Engineer: The target is a fibronectin type-III domain-containing protein from Aculeata.

Target sequence: MGGGGSVQMPTGKPIITSAHNTSATSIYLAWKAPSPDTIHGEFLGYRIGYKPRDKPHMEEKEVYIRNPAIDNHTIRNLQTYTQYLVSLQVFNPEGHGPATTISVMTDEGEVVPFNHPIPGIRPLT

Starting nanobody, numbered sequentially along the chain: QLQLVESGGGLVQAGGSMRLSCAASRNIRFYVMGWHRQAPGKQRELVAKIFLRTPEYADSVKGRFTISRDNTKNTVYLQMNSLKVEDTAVYYCAARPIDTGERYWGQGTQVTVSS

This is the structural model for those sequences.
Amino acid sequence: MGGGGSVQMPTGKPIITSAHNTSATSIYLAWKAPSPDTIHGEFLGYRIGYKPRDKPHMEEKEVYIRNPAIDNHTIRNLQTYTQYLVSLQVFNPEGHGPATTISVMTDEGEVVPFNHPIPGIRPLT
Amino acid sequence: QLQLVESGGGLVQAGGSMRLSCAASRNIRFYVMGWHRQAPGKQRELVAKIFLRTPEYADSVKGRFTISRDNTKNTVYLQMNSLKVEDTAVYYCAARPIDTGERYWGQGTQVTVSS
């Protein structure tokens, strides 16, 4: 049974429309809001949570976007060559809705010349 | 700027219950409010946090502890049930505004669980 109007947490998930690294230490996200009927109150904005996939006990880092009109964000200062679990959800005055969760890999960091292959050895991919 | 005052700590027998309170000097609606604890010789660790009405708990306390808030009193609570000796620690109230990320701390309240 759906809750009574504006006094429940959102029930809809954002739809992620783009998710990719933009550097070795950053990830770009773009999305669409869920249906307005699923917000169930004042639409306050979005919460993004993220952490390395291989550290499941680590507390997620959080970004709150207090403008529901925003539909993209770049997460910065990430570890290089790391798979991140990224969660995106809306919030209203009652709390968070369900999260859409995806996995995104940051790019490799620049390999300094000392670590580069000597001529005649195949380069790293 | 934001002041946090914890109360409710003390001595309790294992298996017992205790409720901690944290009074904030300002409206806390758009703060992530939380409780952390630090046992002797250990690092401070998150126990529970809450934003609006959405709580989150450390695995070690799930099912035993409940965080709640009363925005009309600018107060956050930690109800601790089925207490264990390993819950002995100084408990700190924490507040982080969602906009800036700097965290504010209370002075802490001692919780001691005797066997």

Analyst: Every structure and outcome here is a computed prediction, with no lab measurement behind it.

Engineer: Is arginine in place of Leu52, with threonine in place of Pro55, both in the binder's CDR2, likely to hurt the interaction?

Analyst: Yes, it is predicted to hurt badly. Leu52 rests against target Pro93 and Gly95, while Pro55 has no steady contact. The variant cannot be placed reliably on the target. A charged side chain may suit that nonpolar patch poorly, though either substitution could contribute.

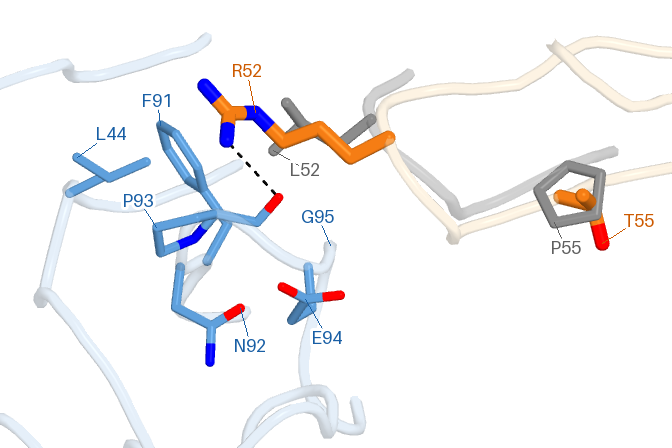
Arginine in place of Leu52 and threonine in place of Pro55, with target Pro93 and Gly95; old side chains are gray, new ones orange and target residues blue. Throughout, dashed lines are the polar contacts of just the one model drawn; a bond that most other predictions lack is treated as absent in the text.

Engineer: Is threonine in place of Leu52, alone, expected to increase affinity?

Analyst: No, a large decrease is expected, and no clear binding arrangement emerges. Threonine is shorter and more polar than leucine, so it probably cannot cover target Pro93 and Gly95 as well.

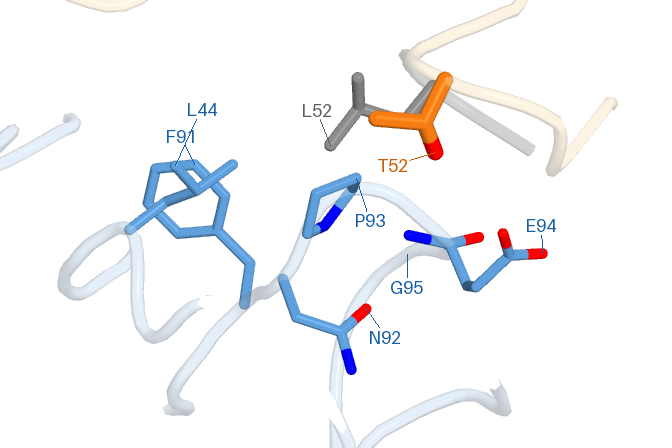
Threonine in place of Leu52, with target Phe91, Pro93 and Gly95.

Engineer: Is serine in place of Arg53, in CDR2, predicted to strengthen or weaken binding?

Analyst: It is predicted to weaken it. Arg53 holds target Glu94 through a salt bridge, packing and a hydrogen bond between backbones. With serine, the docking becomes uncertain. Serine could in principle keep the backbone bond, so the missing charge and reach are the likelier causes.

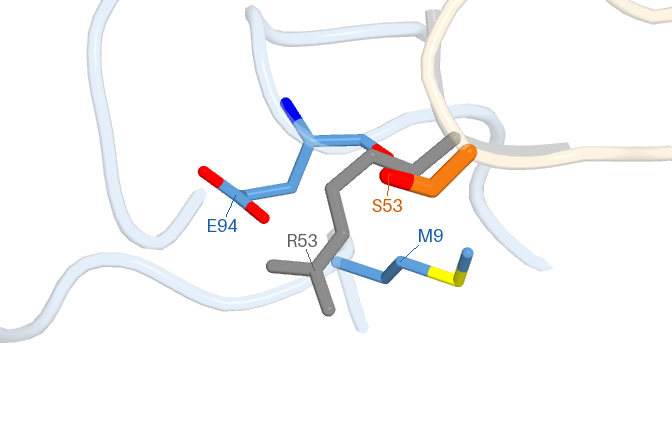
Serine in place of Arg53, with target Met9 and Glu94.

Engineer: True or false: with tyrosine in place of Arg29 in CDR1 and phenylalanine in place of Ile98 in CDR3, the binder no longer binds as well as the running best.

Analyst: True, predicted binding is far weaker. Arg29 only grazes target Glu42, Leu44 and Pro93, whereas Ile98 sits against target Tyr64 and Arg66. The variant finds no settled position. A rigid ring at 98 might crowd that spot, but neither substitution is tested alone.

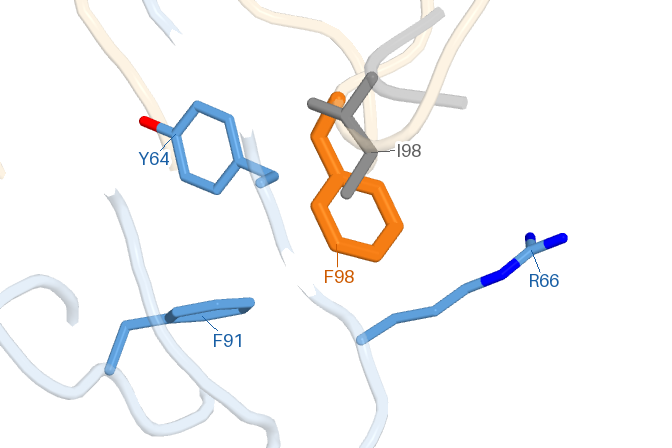
Phenylalanine in place of Ile98, with target Tyr64, Arg66 and Phe91.

Engineer: Is histidine in place of Phe51 in CDR2, with lysine in place of Asp99 in CDR3, likely to hurt?

Analyst: Yes, severely, according to the prediction. Phe51 lies against target Tyr64 and Phe91, and Asp99 forms a salt bridge with target Arg66. The variant yields no dependable complex. Histidine makes an aromatic contact more polar and lysine reverses a paired charge, so both are plausible causes.

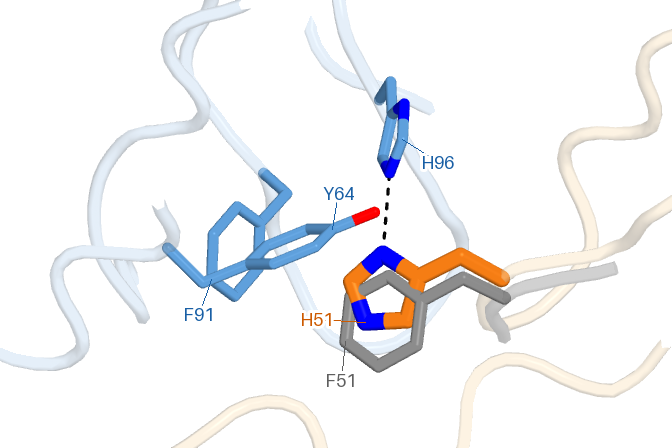
Histidine in place of Phe51, with target Tyr64, Phe91 and His96.

Engineer: Is leucine in place of Ile98 expected to increase affinity?

Analyst: No, a decrease is expected, and the binder's placement becomes unclear. Leucine is the same size but branches farther from the backbone, which may alter the fit against target Tyr64 and Arg66.

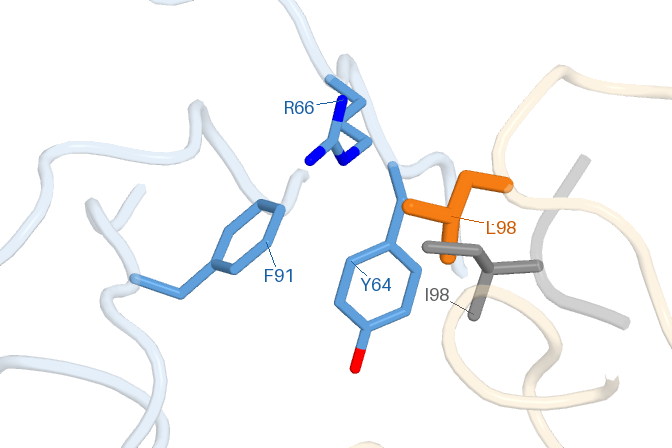
Leucine in place of Ile98, with target Tyr64, Arg66 and Phe91.

Engineer: Is isoleucine in place of Phe51 predicted to strengthen or weaken binding?

Analyst: It is predicted to weaken it greatly, leaving no well-defined interface. Isoleucine is still hydrophobic, which suggests that target Tyr64 and Phe91 also need the breadth and flat face of the phenyl ring.

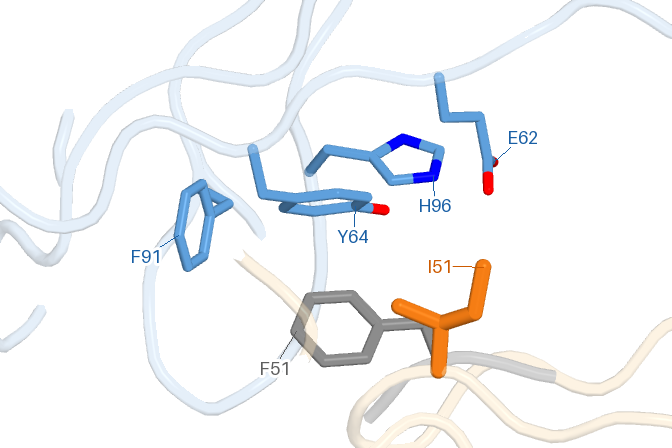
Isoleucine in place of Phe51, with target Tyr64, Phe91 and His96.

Engineer: True or false: with tyrosine in place of Arg29 and arginine in place of Leu52, the binder falls short of the running best.

Analyst: True, it is modelled to bind far less well, with no reliable docking. Losing leucine's contact with target Pro93 and Gly95 seems more serious than changing the peripheral Arg29, but this pair cannot separate the effects.

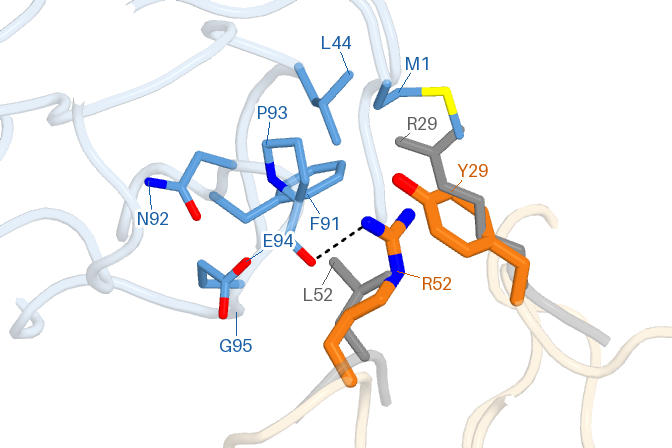
Arginine in place of Leu52 and tyrosine in place of Arg29, with target Leu44, Pro93 and Gly95.

Engineer: Is serine in place of Thr54 in CDR2, together with leucine in place of Ile98, likely to hurt?

Analyst: No, it is actually predicted to help, and both substitutions enter the running best. Like threonine, Ser54 touches target His96 and hydrogen-bonds to its backbone, while Leu98 keeps the contacts with target Tyr64 and Arg66. Since Leu98 alone is unfavorable, the gain points to serine. Dropping a methyl group while keeping the hydroxyl may ease the fit, though the unchanged contacts do not show why.

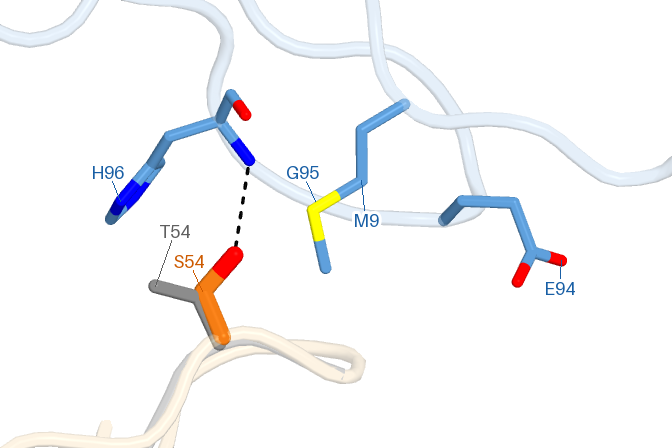
Serine in place of Thr54, with target Glu94, Gly95 and His96.

Engineer: Is alanine in place of Val32 in CDR1, with serine in place of Arg53, expected to increase affinity?

Analyst: No, a large decrease is expected, and the binder has no definite placement. Alanine probably gives up valine's contact with target Tyr64, and serine cannot form the salt bridge to target Glu94. Ser53 is already unfavorable in the starting design, but alanine's share is unknown.

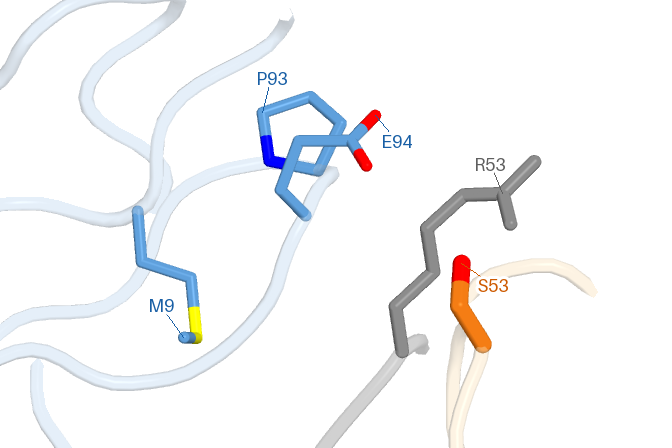
Serine in place of Arg53, with target Met9, Pro93 and Glu94.

Engineer: Is arginine in place of Leu52, by itself, predicted to strengthen or weaken binding?

Analyst: It is predicted to weaken it sharply, with no trustworthy complex. This isolates the arginine, whose long, charged side chain is presumably a poor replacement for leucine against target Pro93 and Gly95.

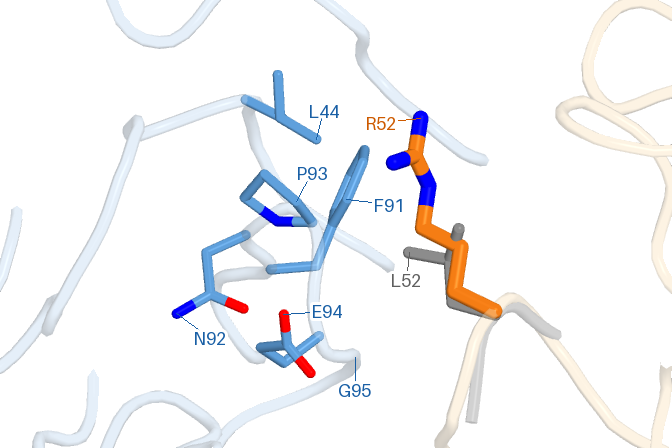
Arginine in place of Leu52, with target Pro93, Glu94 and Gly95.

Engineer: True or false: with tyrosine in place of Arg96, in CDR3, the binder no longer matches the running best.

Analyst: True, predicted binding is much poorer. The binder's Arg96 forms a salt bridge with target Glu62, and with tyrosine the docking is unresolved. A neutral ring cannot replace that charge pair, which likely explains the loss.

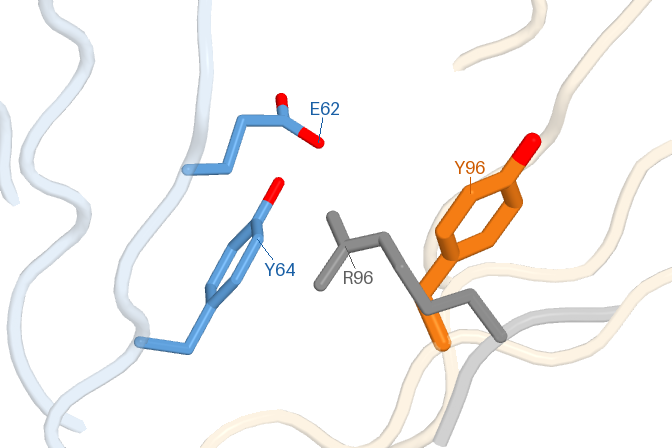
Tyrosine in place of Arg96, with target Glu62 and Tyr64.

Engineer: With Ser54 and Leu98 present, is threonine in place of Leu52 likely to hurt?

Analyst: Yes, the predicted loss is again large, and no firm arrangement appears. Those substitutions apparently do not relieve the need for leucine's nonpolar bulk against target Pro93 and Gly95.

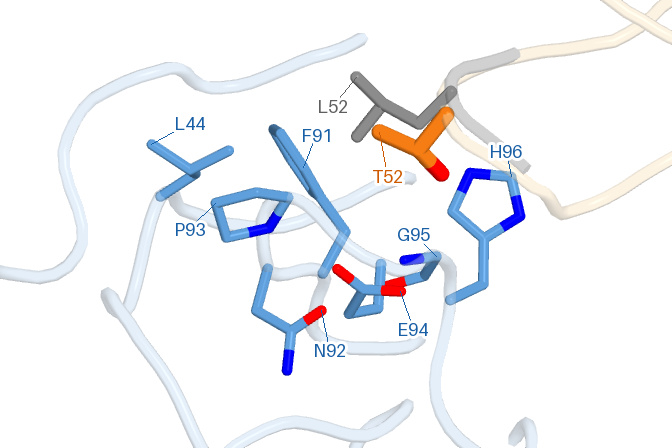
Threonine in place of Leu52, with target Pro93, Gly95 and His96.

Engineer: Is isoleucine in place of Leu98, restoring the original residue, expected to increase affinity?

Analyst: Yes, an increase is expected. This becomes the running best, differing from the start only by Ser54. Isoleucine meets target Tyr64 and Arg66 just as leucine does, and the binder's Leu52 gains a contact with target Glu94. Isoleucine is favored with either threonine or serine at 54, suggesting that its shape fits better.

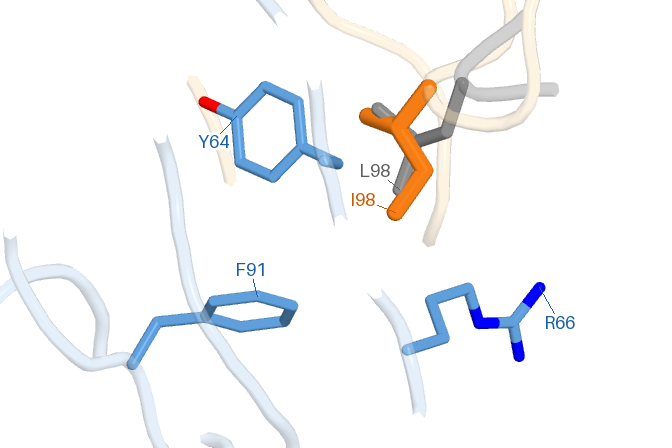
Isoleucine in place of Leu98, with target Tyr64, Arg66 and Phe91.

Engineer: In this running best, is arginine in place of Leu52 predicted to strengthen or weaken binding?

Analyst: It is predicted to weaken it drastically. Leu52 here touches target Pro93, Glu94 and Gly95, and with arginine the binder's position is again uncertain. Even the nearby glutamate does not seem to make a positive charge useful at 52.

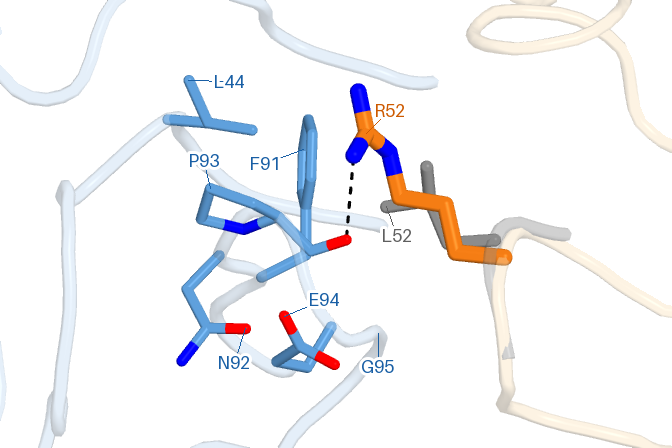
Arginine in place of Leu52, with target Pro93, Glu94 and Gly95.

Engineer: True or false: with aspartate in place of Pro97, in CDR3, the binder binds less well than the running best.

Analyst: False, it is predicted to bind better, and Asp97 is carried forward. Neither residue makes steady contact with the target. Elsewhere, the binder's Leu52 loses its contact with target Glu94, and its Arg103 loses a salt bridge to target Glu59, so the contacts do not explain the gain. Removing proline's backbone restriction may let the loop settle differently.

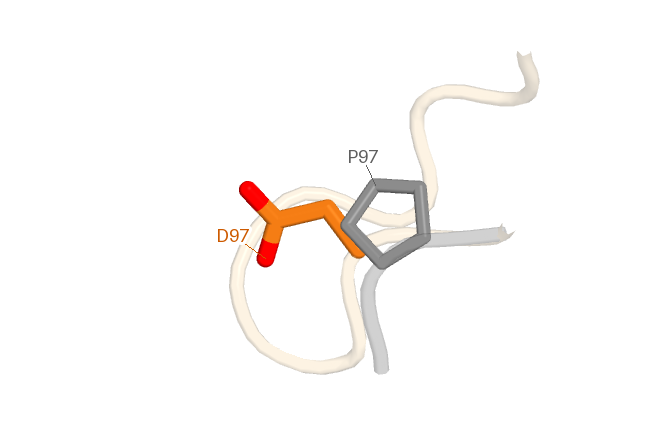
Aspartate in place of Pro97, with no target residue close enough to be drawn.

Engineer: Is tyrosine in place of Val32 likely to hurt the interaction?

Analyst: Yes, it is predicted to hurt. Valine touches target Tyr64, while tyrosine presses against and hydrogen-bonds to both target Glu62 and Tyr64. The binder's Arg29 also gains a salt bridge to target Glu42, and its Ser54 a hydrogen bond to the backbone of target Glu94. However, Lys49 in CDR2 loses its salt bridge to target Glu62, along with an unfavorable closeness to target Arg47, and framework Leu46 leaves target Glu59. The larger ring may disrupt a charge pairing worth more than the added bonds.

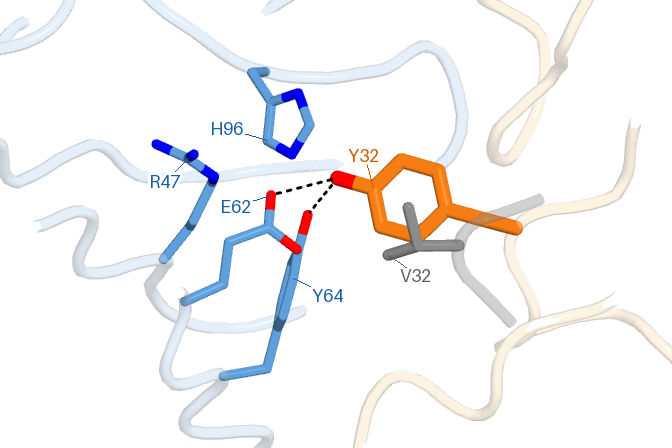
Tyrosine in place of Val32, with target Arg47, Glu62 and Tyr64.

Engineer: Is phenylalanine in place of Lys49, with threonine in place of Leu52, expected to increase affinity?

Analyst: No, a steep decrease is expected, with no convincing docked structure. Phenylalanine cannot keep lysine's salt bridges to target Glu59 and Glu62, although it removes a like charge near target Arg47. Thr52 alone is very damaging in earlier designs, so the cost of Phe49 remains unknown.

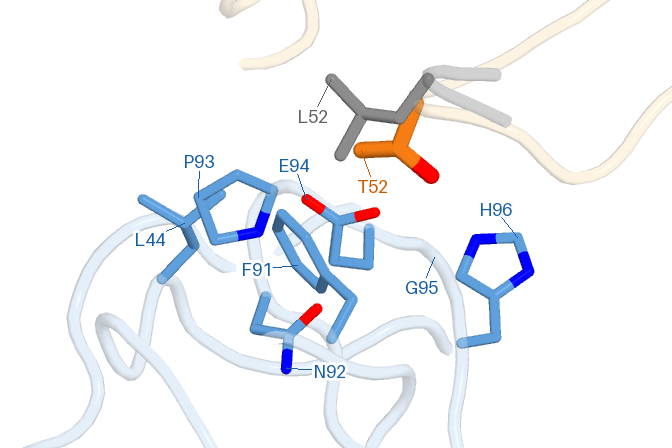
Threonine in place of Leu52, with target Phe91, Pro93 and Gly95.

Engineer: Is methionine in place of Phe51, with arginine in place of Ser54, predicted to strengthen or weaken binding?

Analyst: It is predicted to weaken it greatly. Phe51 now contacts target Tyr64, Phe91 and His96; methionine misses Phe91, which the binder's Leu52 picks up. Arg54 still touches target His96 but loses the hydrogen bond to its backbone and brings a positive charge near target Arg47, from which the binder's Lys49 is now clear. The binder also loses Val32's contact with target Tyr64 and Arg53's backbone bond to target Glu94. Poorer aromatic packing and charge repulsion may both contribute.

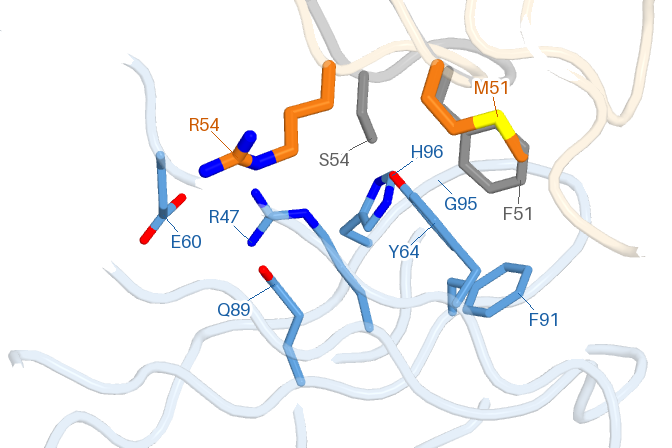
Arginine in place of Ser54 and methionine in place of Phe51, with target Arg47, Tyr64, Phe91 and His96.

Engineer: Which design is best overall?

Analyst: The one with serine in place of Thr54 and aspartate in place of Pro97, which is predicted to bind far better than the start.

Final sequence: QLQLVESGGGLVQAGGSMRLSCAASRNIRFYVMGWHRQAPGKQRELVAKIFLRSPEYADSVKGRFTISRDNTKNTVYLQMNSLKVEDTAVYYCAARDIDTGERYWGQGTQVTVSS

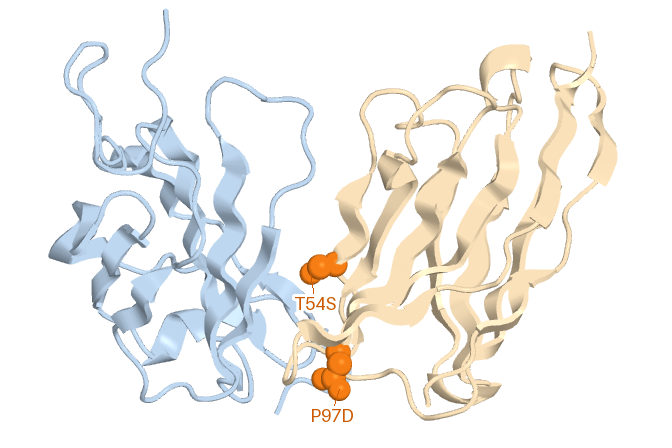
The whole final complex, with the target pale blue, the binder pale orange and its changed side chains, Ser54 and Asp97, as orange spheres.

Engineer: What does this target want from a binder?

Analyst: The predictions favor a closely fitted nonpolar center: a phenyl ring at binder position 51 against target Tyr64, Phe91 and His96, leucine at 52 against target Pro93 and Gly95, and compact, branched Val32 and Ile98 against target Tyr64. The binder's Phe30 also touches target Leu44 and Arg66, and its Leu46 touches target Glu59, though neither is varied.

Around that center, they favor complementary charges: binder Arg53 with target Glu94, and binder Arg96 with target Glu62. Binder Lys49 pairs with target Glu59 and Glu62, and binder Asp99 with target Arg66, but these two are changed only alongside other substitutions. Serine is preferred at 54, bonding to the backbone of target His96, and aspartate is preferred to proline at 97 despite making no steady contact.

The predictions disfavor arginine or threonine at 52, isoleucine at 51, tyrosine at 32, leucine at 98, and the neutral replacements tried at 53 and 96. Overall, they reward keeping the existing packing and charge pairs while making small changes beside them.